# An antibody Fv against a DUF1540 domain-containing protein

The starting design is an antibody Fv modelled on a DUF1540 domain-containing protein from Eubacteriales. Its heavy chain covers a largely acidic patch of loops and strands, while its light chain rests against short helices nearby. All structures and binding outcomes here are computed, not measured.

Target: MTYLSCDVMNCINNKDRYCCRPDIQVSGRSANDPRQTSCASFSDATDSAQNAVGTVLPNTSLEIYCEAENCKYNHEERCSAEHINIDAESEIPHSQSYTQCGTFESK

Starting design: VH: QVQLVQSGAEVKKPGASVKVSCKASGYSSTDGVTHWVRQAPGQGLEWMGYIISYKGRTKYAQNFQDRVTMTRDTSISTAYMELSRLRSDDTAVYYCARDSRGEGPRTLPYWGQGTTVTVSS VL: DIVMSQSPSSLSASVGDRVTITCKSSQSLYFEDYDNYLLAWYQQKPGKSPKLLIYWASTLASGVPDRFSGSGSGTDFTLTISSLQPEDFATYYCQQNLVGATFGQGTKLEIK

Folding the sequences together gives this model.
């Protein structure tokens, strides 16, 4: 379990910078830089979901599955960091590719 | 219509610092990635780094890591590049450029007019 | 940092010629989120800012004439101008945007 903060404000799972999911997937198998990662669990709230949220209450801590094998915190496809931040290139990114794991560090 | 307007030309002595500004219009102040690129007289384009406006995250080219600082002020939609410990070979035109938000993400379609910095003793 | 190498460093050509400029990166420019290569081509005329021509290796930027085309994959990329016009005499740069935004050295295209 890892403490998560999320700055992706248009994700359907974001509530007050926390994630409402029990887990997320971080993509970027060949990443050597944070911008080569992304949150694969991102879902743009502007699709046809009408105020729907995956859970009523946000989670402050969740399971982080991570493909980024070159991240120093990656331990058998699980994140071992105490804290991670999911960041973006804007407050309202229009796709997963504008999101990133801001905590990524290469080995 | 995106526009990037840079601060005016600068003349500096070796050992000084210079801070170039780049004001964006036609973008949200918290949106986008600003790159800084320089071009010495008669030379090619040399990437210096970027700053992500939203949270201020930066990445610097290895050759500049110990001398460059990139910041932004989202209240006035302005990015800054400061280069310290100037040398005569830092004489160049300094450009800001914005990463695309729409067509062709991770490209540089928008460029400022350039700021000439001259470093002479 | 990813190193970008262009060839040739300069070339002379006549109006109507077909010209080809090559670019090689020190590592693959593949980005899985776009299923594409983060390689762009720029044109720069003296005293002017660079202008984007091609992005993602082969996609023509809006407003760019279709005599410009890009190709390649992995580490090897090519810009082609199919029928050179007077306004095409300029310097051309390739650029990767996978890790930072590093440029090739440039190719100066001159009138013969």

Numbering runs sequentially along each chain, not by an antibody scheme. In CDR-H2, heavy Lys55, Arg57 and Lys59 form salt bridges with target Asp7, Asp87 and Asp33, respectively. Heavy Val33 and Ile52 lie against target Glu89, and in CDR-H3 heavy Asp99 pairs with target Arg35. The light chain meets target Gln36 and Ser97. Each variant is built on the baseline, the best design so far, and compared with it.

## CDR-H2 and target Asp87

Heavy Ile52Arg/Arg57Leu scores far below the starting design. The variant cannot be placed reliably, so its contacts are unknown. Leucine cannot reproduce the arginine's salt bridge to target Asp87, which may be part of the cost.

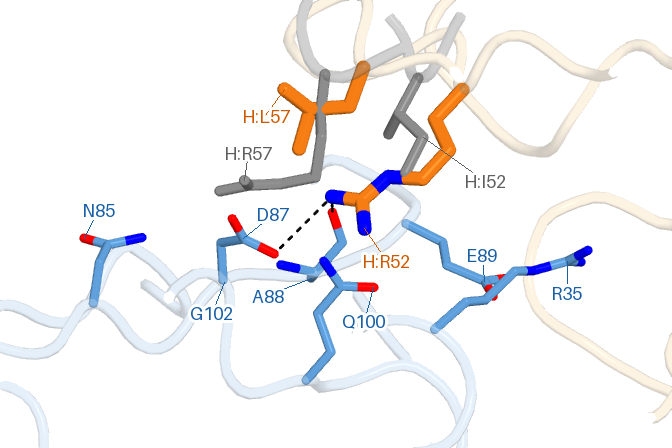
Heavy Ile52Arg/Arg57Leu near target Asp87 and Glu89, with old side chains gray, new ones orange and target residues blue. These views use one predicted model apiece and draw its polar contacts as dashes; a bond that most other predictions lack is treated as absent in the text.

Heavy Asp31Ser/Arg57His is predicted to weaken binding. The serine keeps the contact with target Ser90, but the shorter histidine loses the salt bridge to target Asp87 and the hydrogen bond to the backbone of target Gly102. Heavy position 57 is therefore the likelier cause.

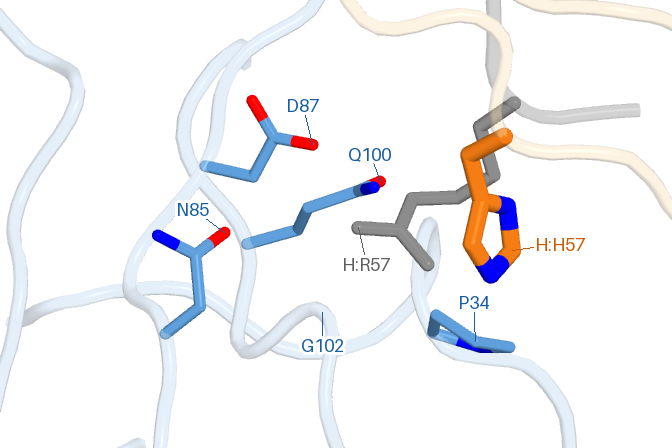
Heavy Arg57His beside target Asp87, Gln100 and Gly102.

## CDR-L1 and target Ser30

With heavy Gly102Asp and light Phe31Leu, predicted binding is stronger. The new aspartate, like the glycine, only grazes target Tyr98. The leucine keeps contact with target Gln36 and adds Ser30, while light Asp33 leaves target Ser97 to hydrogen-bond to the backbone of target Arg29. This resettling of CDR-L1 may explain the gain, although neither substitution is tested alone. Both enter the baseline.

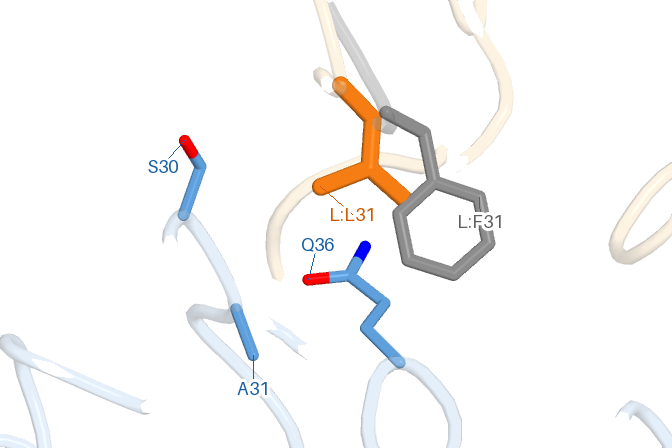
Light Phe31Leu near target Ser30 and Gln36, with the old binder laid onto the new pose.

## Around target Glu89 and Asp7

Heavy Ile52Leu/Arg101Lys scores level with the baseline and is not kept. Leucine still touches target Glu89, though no longer Arg35, and lysine preserves the baseline's salt bridge to Glu89 and contact with target Tyr98. Similar chemistry seems sufficient here.

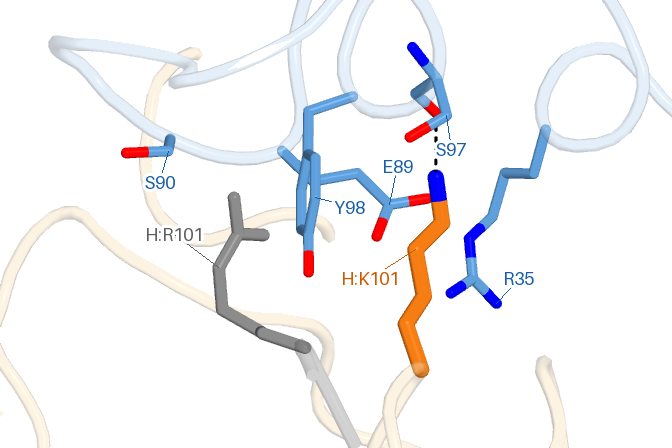
Heavy Arg101Lys among target Glu89, Ser97 and Tyr98.

Predicted binding is much weaker for heavy Tyr54Asn/Lys55Tyr. The original tyrosine spans target Asp7, Ser90 and Glu91, whereas asparagine retains only Glu91. The new tyrosine takes over a hydrogen bond to the backbone of target Asp7, but it has no charge to sustain the lysine's salt bridge.

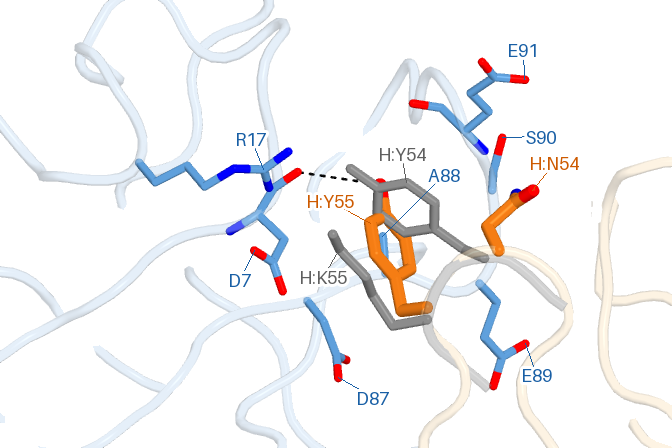
Heavy Tyr54Asn/Lys55Tyr facing target Asp7, Asp87 and Glu91.

## CDR-L3 and its heavy-chain neighbours

Heavy Tyr50Leu/Asp102Met with light Leu98Asp scores far below the baseline. No dependable pose emerges. Possible costs include removing the tyrosine's hydrogen bond to target Asp33 and placing a charge where a leucine sits beside target Gln36.

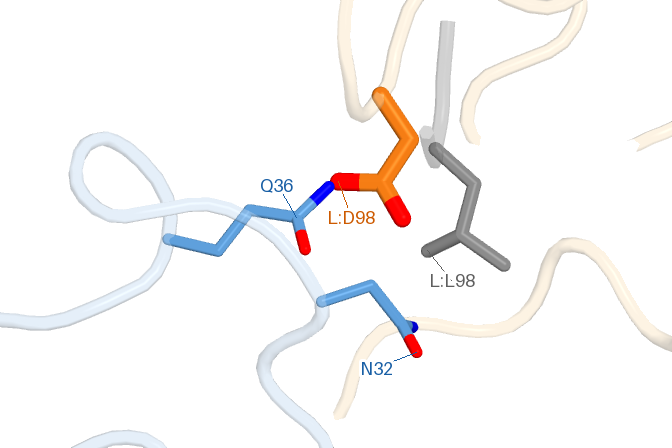
Light Leu98Asp near target Asn32 and Gln36, with the variant laid onto the earlier design's pose.

Heavy Gly32Asn with light Asn97Ser/Leu98Tyr is predicted to weaken binding greatly. Its placement is also uncertain. In the baseline, heavy Gly32 and light Leu98 hydrogen-bond through their backbones to target Glu89 and Gln36, respectively, and larger side chains may hinder such close approaches.

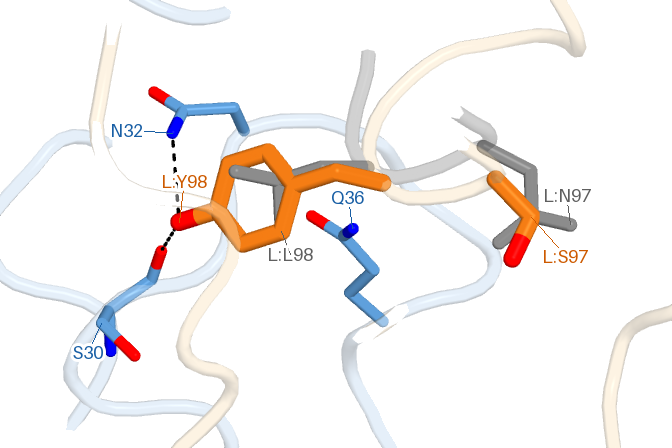
Light Asn97Ser/Leu98Tyr beside target Ser30, Asn32 and Gln36.

## Charged positions across the interface

Heavy Arg57Leu with light Leu38Asn scores below the baseline. Light position 38 only brushes target Gln36 either way. Heavy Leu57, however, gives up the bonds to target Asn85, Asp87 and Gly102, suggesting that this polar site needs a long, charged hydrogen-bond donor.

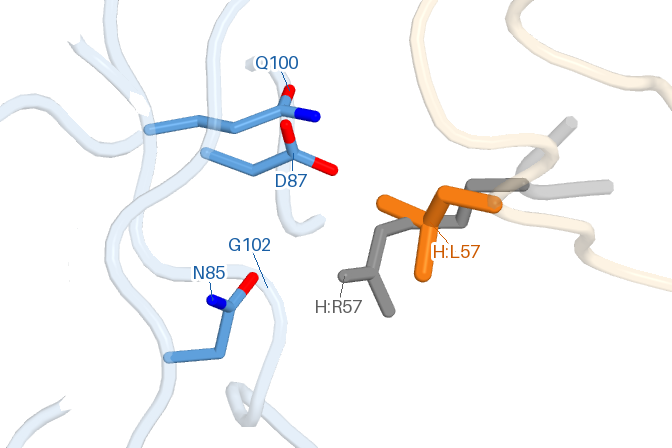
Heavy Arg57Leu facing target Asn85, Asp87 and Gly102.

For heavy Arg57Lys/Arg101Lys with light Asp33Pro, predicted binding is far weaker. There is no trustworthy pose to inspect. Since heavy Lys101 is tolerated in an earlier variant, suspicion falls on proline constraining CDR-L1, or on heavy Lys57 lacking arginine's broad hydrogen-bonding head.

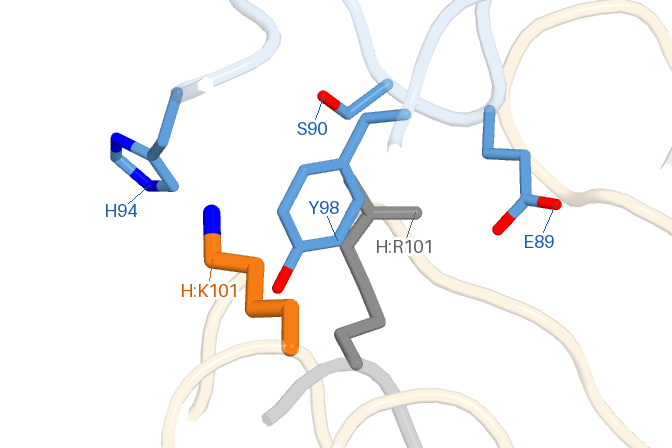
Heavy Arg101Lys near target Glu89 and Tyr98.

Heavy Val33Ser with light Asp33Asn is predicted to weaken binding. Serine loses the valine's packing against target Arg35 and Glu89, and the salt bridge from heavy Asp99 to Arg35 disappears. Meanwhile the asparagine leaves target Gly28 and Arg29 for Thr37 and Ser97. Either rearrangement could be responsible.

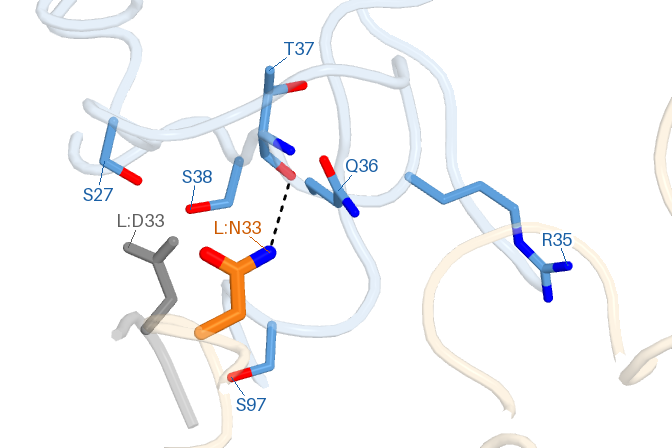
Light Asp33Asn near target Thr37 and Ser97, with the old binder laid onto the new pose.

Heavy Asp99Tyr/Asp102Phe scores far below the baseline. Its contacts cannot be assigned with confidence, but replacing the acidic partner of target Arg35 with a bulky neutral ring is a plausible cause.

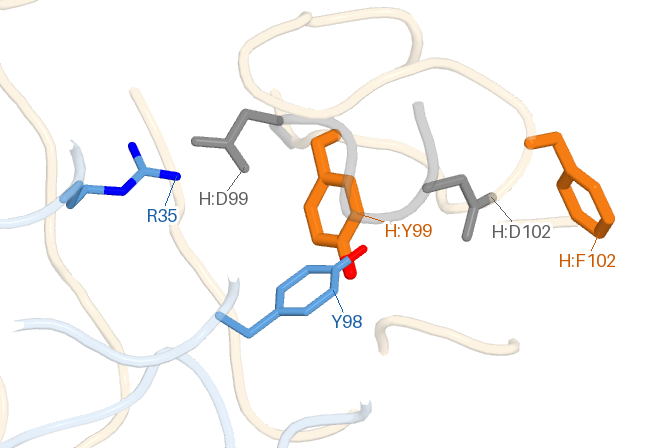
Heavy Asp99Tyr/Asp102Phe near target Arg35 and Tyr98, with the variant laid onto the earlier design's pose.

## The target loops at Asn32 and Glu89

Heavy Pro109Val with light Asn97Phe/Val99Gly leaves predicted binding about unchanged, so the baseline stands. Heavy position 109 makes no lasting target contact. The glycine loses the valine's packing against target Asn32, while the phenylalanine's backbone bonds to target Gln36. New hydrogen bonds elsewhere may offset the loss of heavy Arg101's salt bridge.

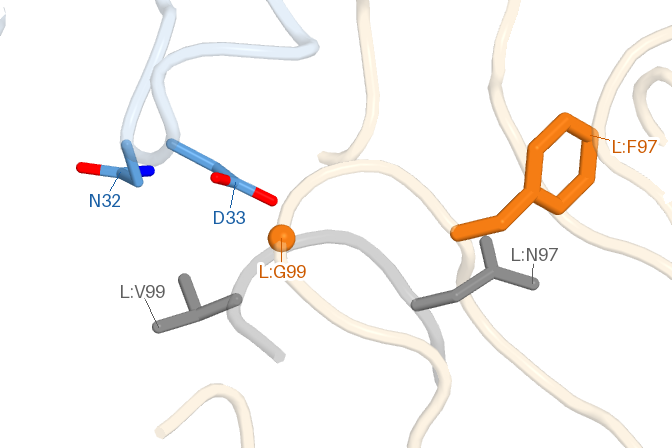
Light Asn97Phe/Val99Gly beside target Asn32 and Asp33.

Heavy Tyr54Trp with light Glu32Lys scores below the baseline. Tryptophan spreads along target Ala88 to Glu91 and gains hydrogen bonds there, but loses the one to the backbone of target Asp7. Heavy Arg57 also loses its bonds to target Asn85 and Gly102, and the lysine brings a like charge near target Arg29. Broader contact need not outweigh such costs.

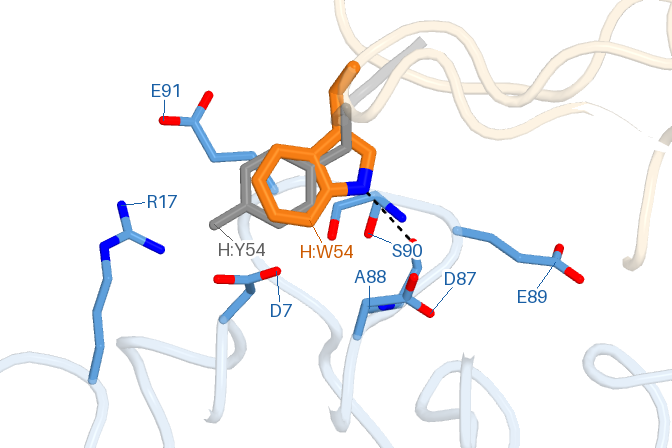
Heavy Tyr54Trp with target Asp7 and the stretch from Ala88 to Glu91.

Heavy Lys55Asn/Arg101Gln with light Asn97Phe is predicted to weaken binding sharply. The heavy substitutions remove salt bridges to target Asp7 and Glu89. Their neutral amides find hydrogen bonds, to target Asp87 and around Ser90, which apparently do not compensate. Light Phe97, tolerated earlier, is a less likely culprit.

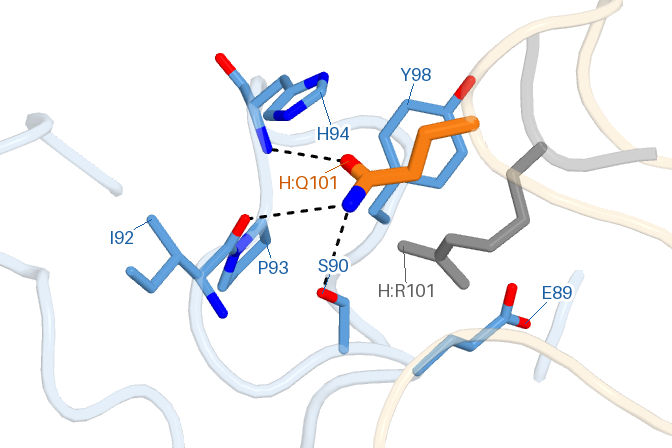
Heavy Arg101Gln among target Glu89, Ser90, His94 and Tyr98.

Predicted binding is much weaker with heavy Ile52Met/Tyr54Asp and light Val99Ile. The pose is unresolved, but aspartate would replace a ring lying between target Asp7 and Glu91, where another negative charge is probably repelled.

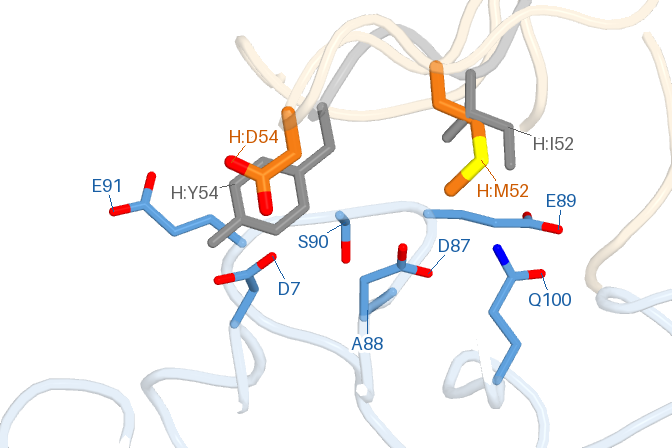
Heavy Ile52Met/Tyr54Asp near target Asp7, Glu89 and Glu91.

## Around target Ser30 and Arg35

Heavy Gly32His with light Asp33Glu scores below the baseline. Glutamate keeps the contacts with target Gly28 and Arg29 and adds a hydrogen bond to target Ser30. Histidine loses the glycine's backbone bond to target Glu89, the more probable source of the decline.

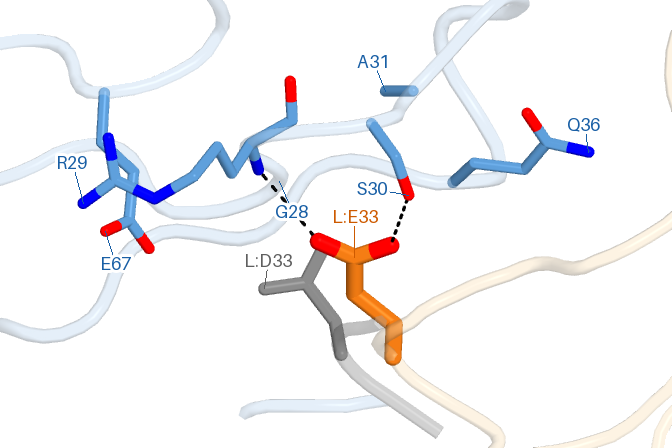
Light Asp33Glu beside target Gly28, Arg29 and Ser30.

Heavy Arg106Phe with light Leu31Tyr/Ala61Glu is predicted to strengthen binding. Phenylalanine removes a positive charge near target Arg35 and rests against target Asp33, while heavy Pro105 now meets Arg35. The tyrosine keeps the leucine's contacts with target Ser30 and Gln36, and light Glu61 makes no steady contact. Relief of repulsion is a reasonable explanation, though the effects are not separated. All three substitutions join the baseline.

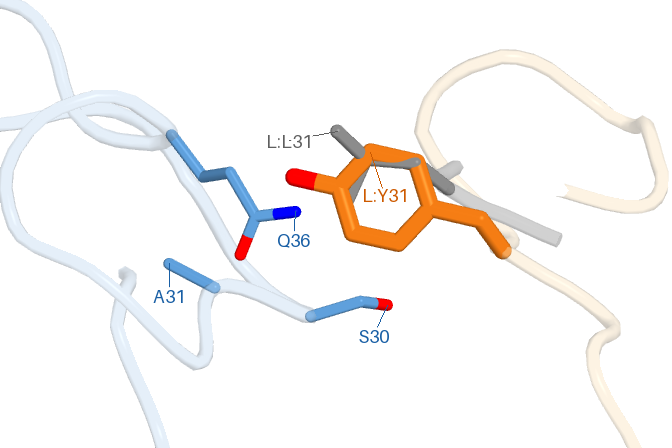
Light Leu31Tyr beside target Ser30, Ala31 and Gln36.

With heavy Asp31Leu/Asp99Gln/Arg101Lys, predicted binding is weaker. The leucine replaces a marginal contact with none, and the lysine retains the salt bridge to target Glu89. Glutamine still hydrogen-bonds to target Arg35 but cannot balance its charge, and heavy Lys59 loses its bridge to target Asp33. These lost charge pairs may account for the drop, and the baseline stays.

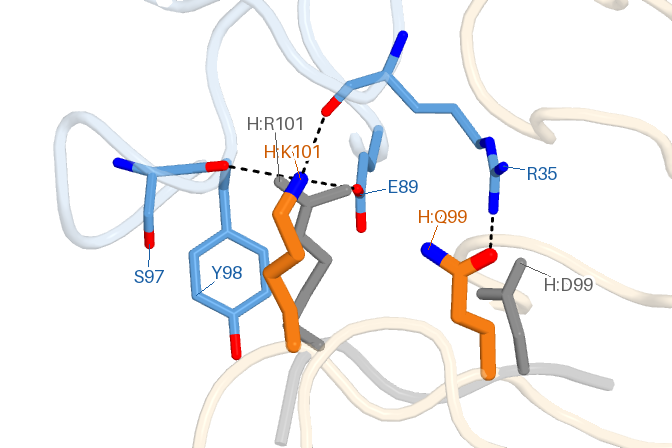
Heavy Asp99Gln/Arg101Lys near target Arg35, Glu89 and Tyr98.

## The whole interface

The best design carries heavy Gly102Asp/Arg106Phe and light Phe31Tyr/Ala61Glu. It scores far above the starting design, and its interface is confidently predicted.

Final design: VH: QVQLVQSGAEVKKPGASVKVSCKASGYSSTDGVTHWVRQAPGQGLEWMGYIISYKGRTKYAQNFQDRVTMTRDTSISTAYMELSRLRSDDTAVYYCARDSRDEGPFTLPYWGQGTTVTVSS VL: DIVMSQSPSSLSASVGDRVTITCKSSQSLYYEDYDNYLLAWYQQKPGKSPKLLIYWASTLESGVPDRFSGSGSGTDFTLTISSLQPEDFATYYCQQNLVGATFGQGTKLEIK

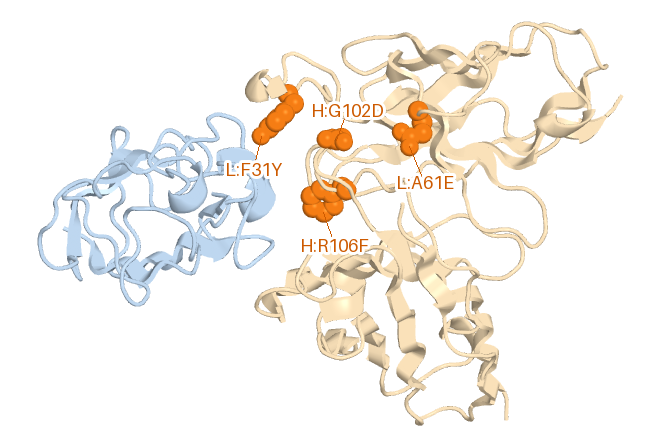
The final complex, with the target pale blue, the binder pale orange and side chains that differ from the start as orange spheres.

Because substitutions come in groups, preferences at single positions remain inferences. The predictions chiefly favor matched charges: heavy Lys55, Arg57 and Lys59 against target Asp7, Asp87 and Asp33, arginine or lysine at heavy 101 against target Glu89, and heavy Asp99 against target Arg35. Near that arginine, they favor a neutral ring over a positive side chain at heavy 106.

For shape, they favor glycine at heavy 32, aliphatic side chains at heavy 33 and 52, and tyrosines at heavy 50 and 54. On the light chain, they favor tyrosine or leucine at 31 and an acidic residue at 33, both by the target's Ser30 loop. They argue against shortening heavy Arg57, trading salt bridges for neutral hydrogen bonds, enlarging heavy Gly32, and placing an acid at heavy 54 among the target's own acids.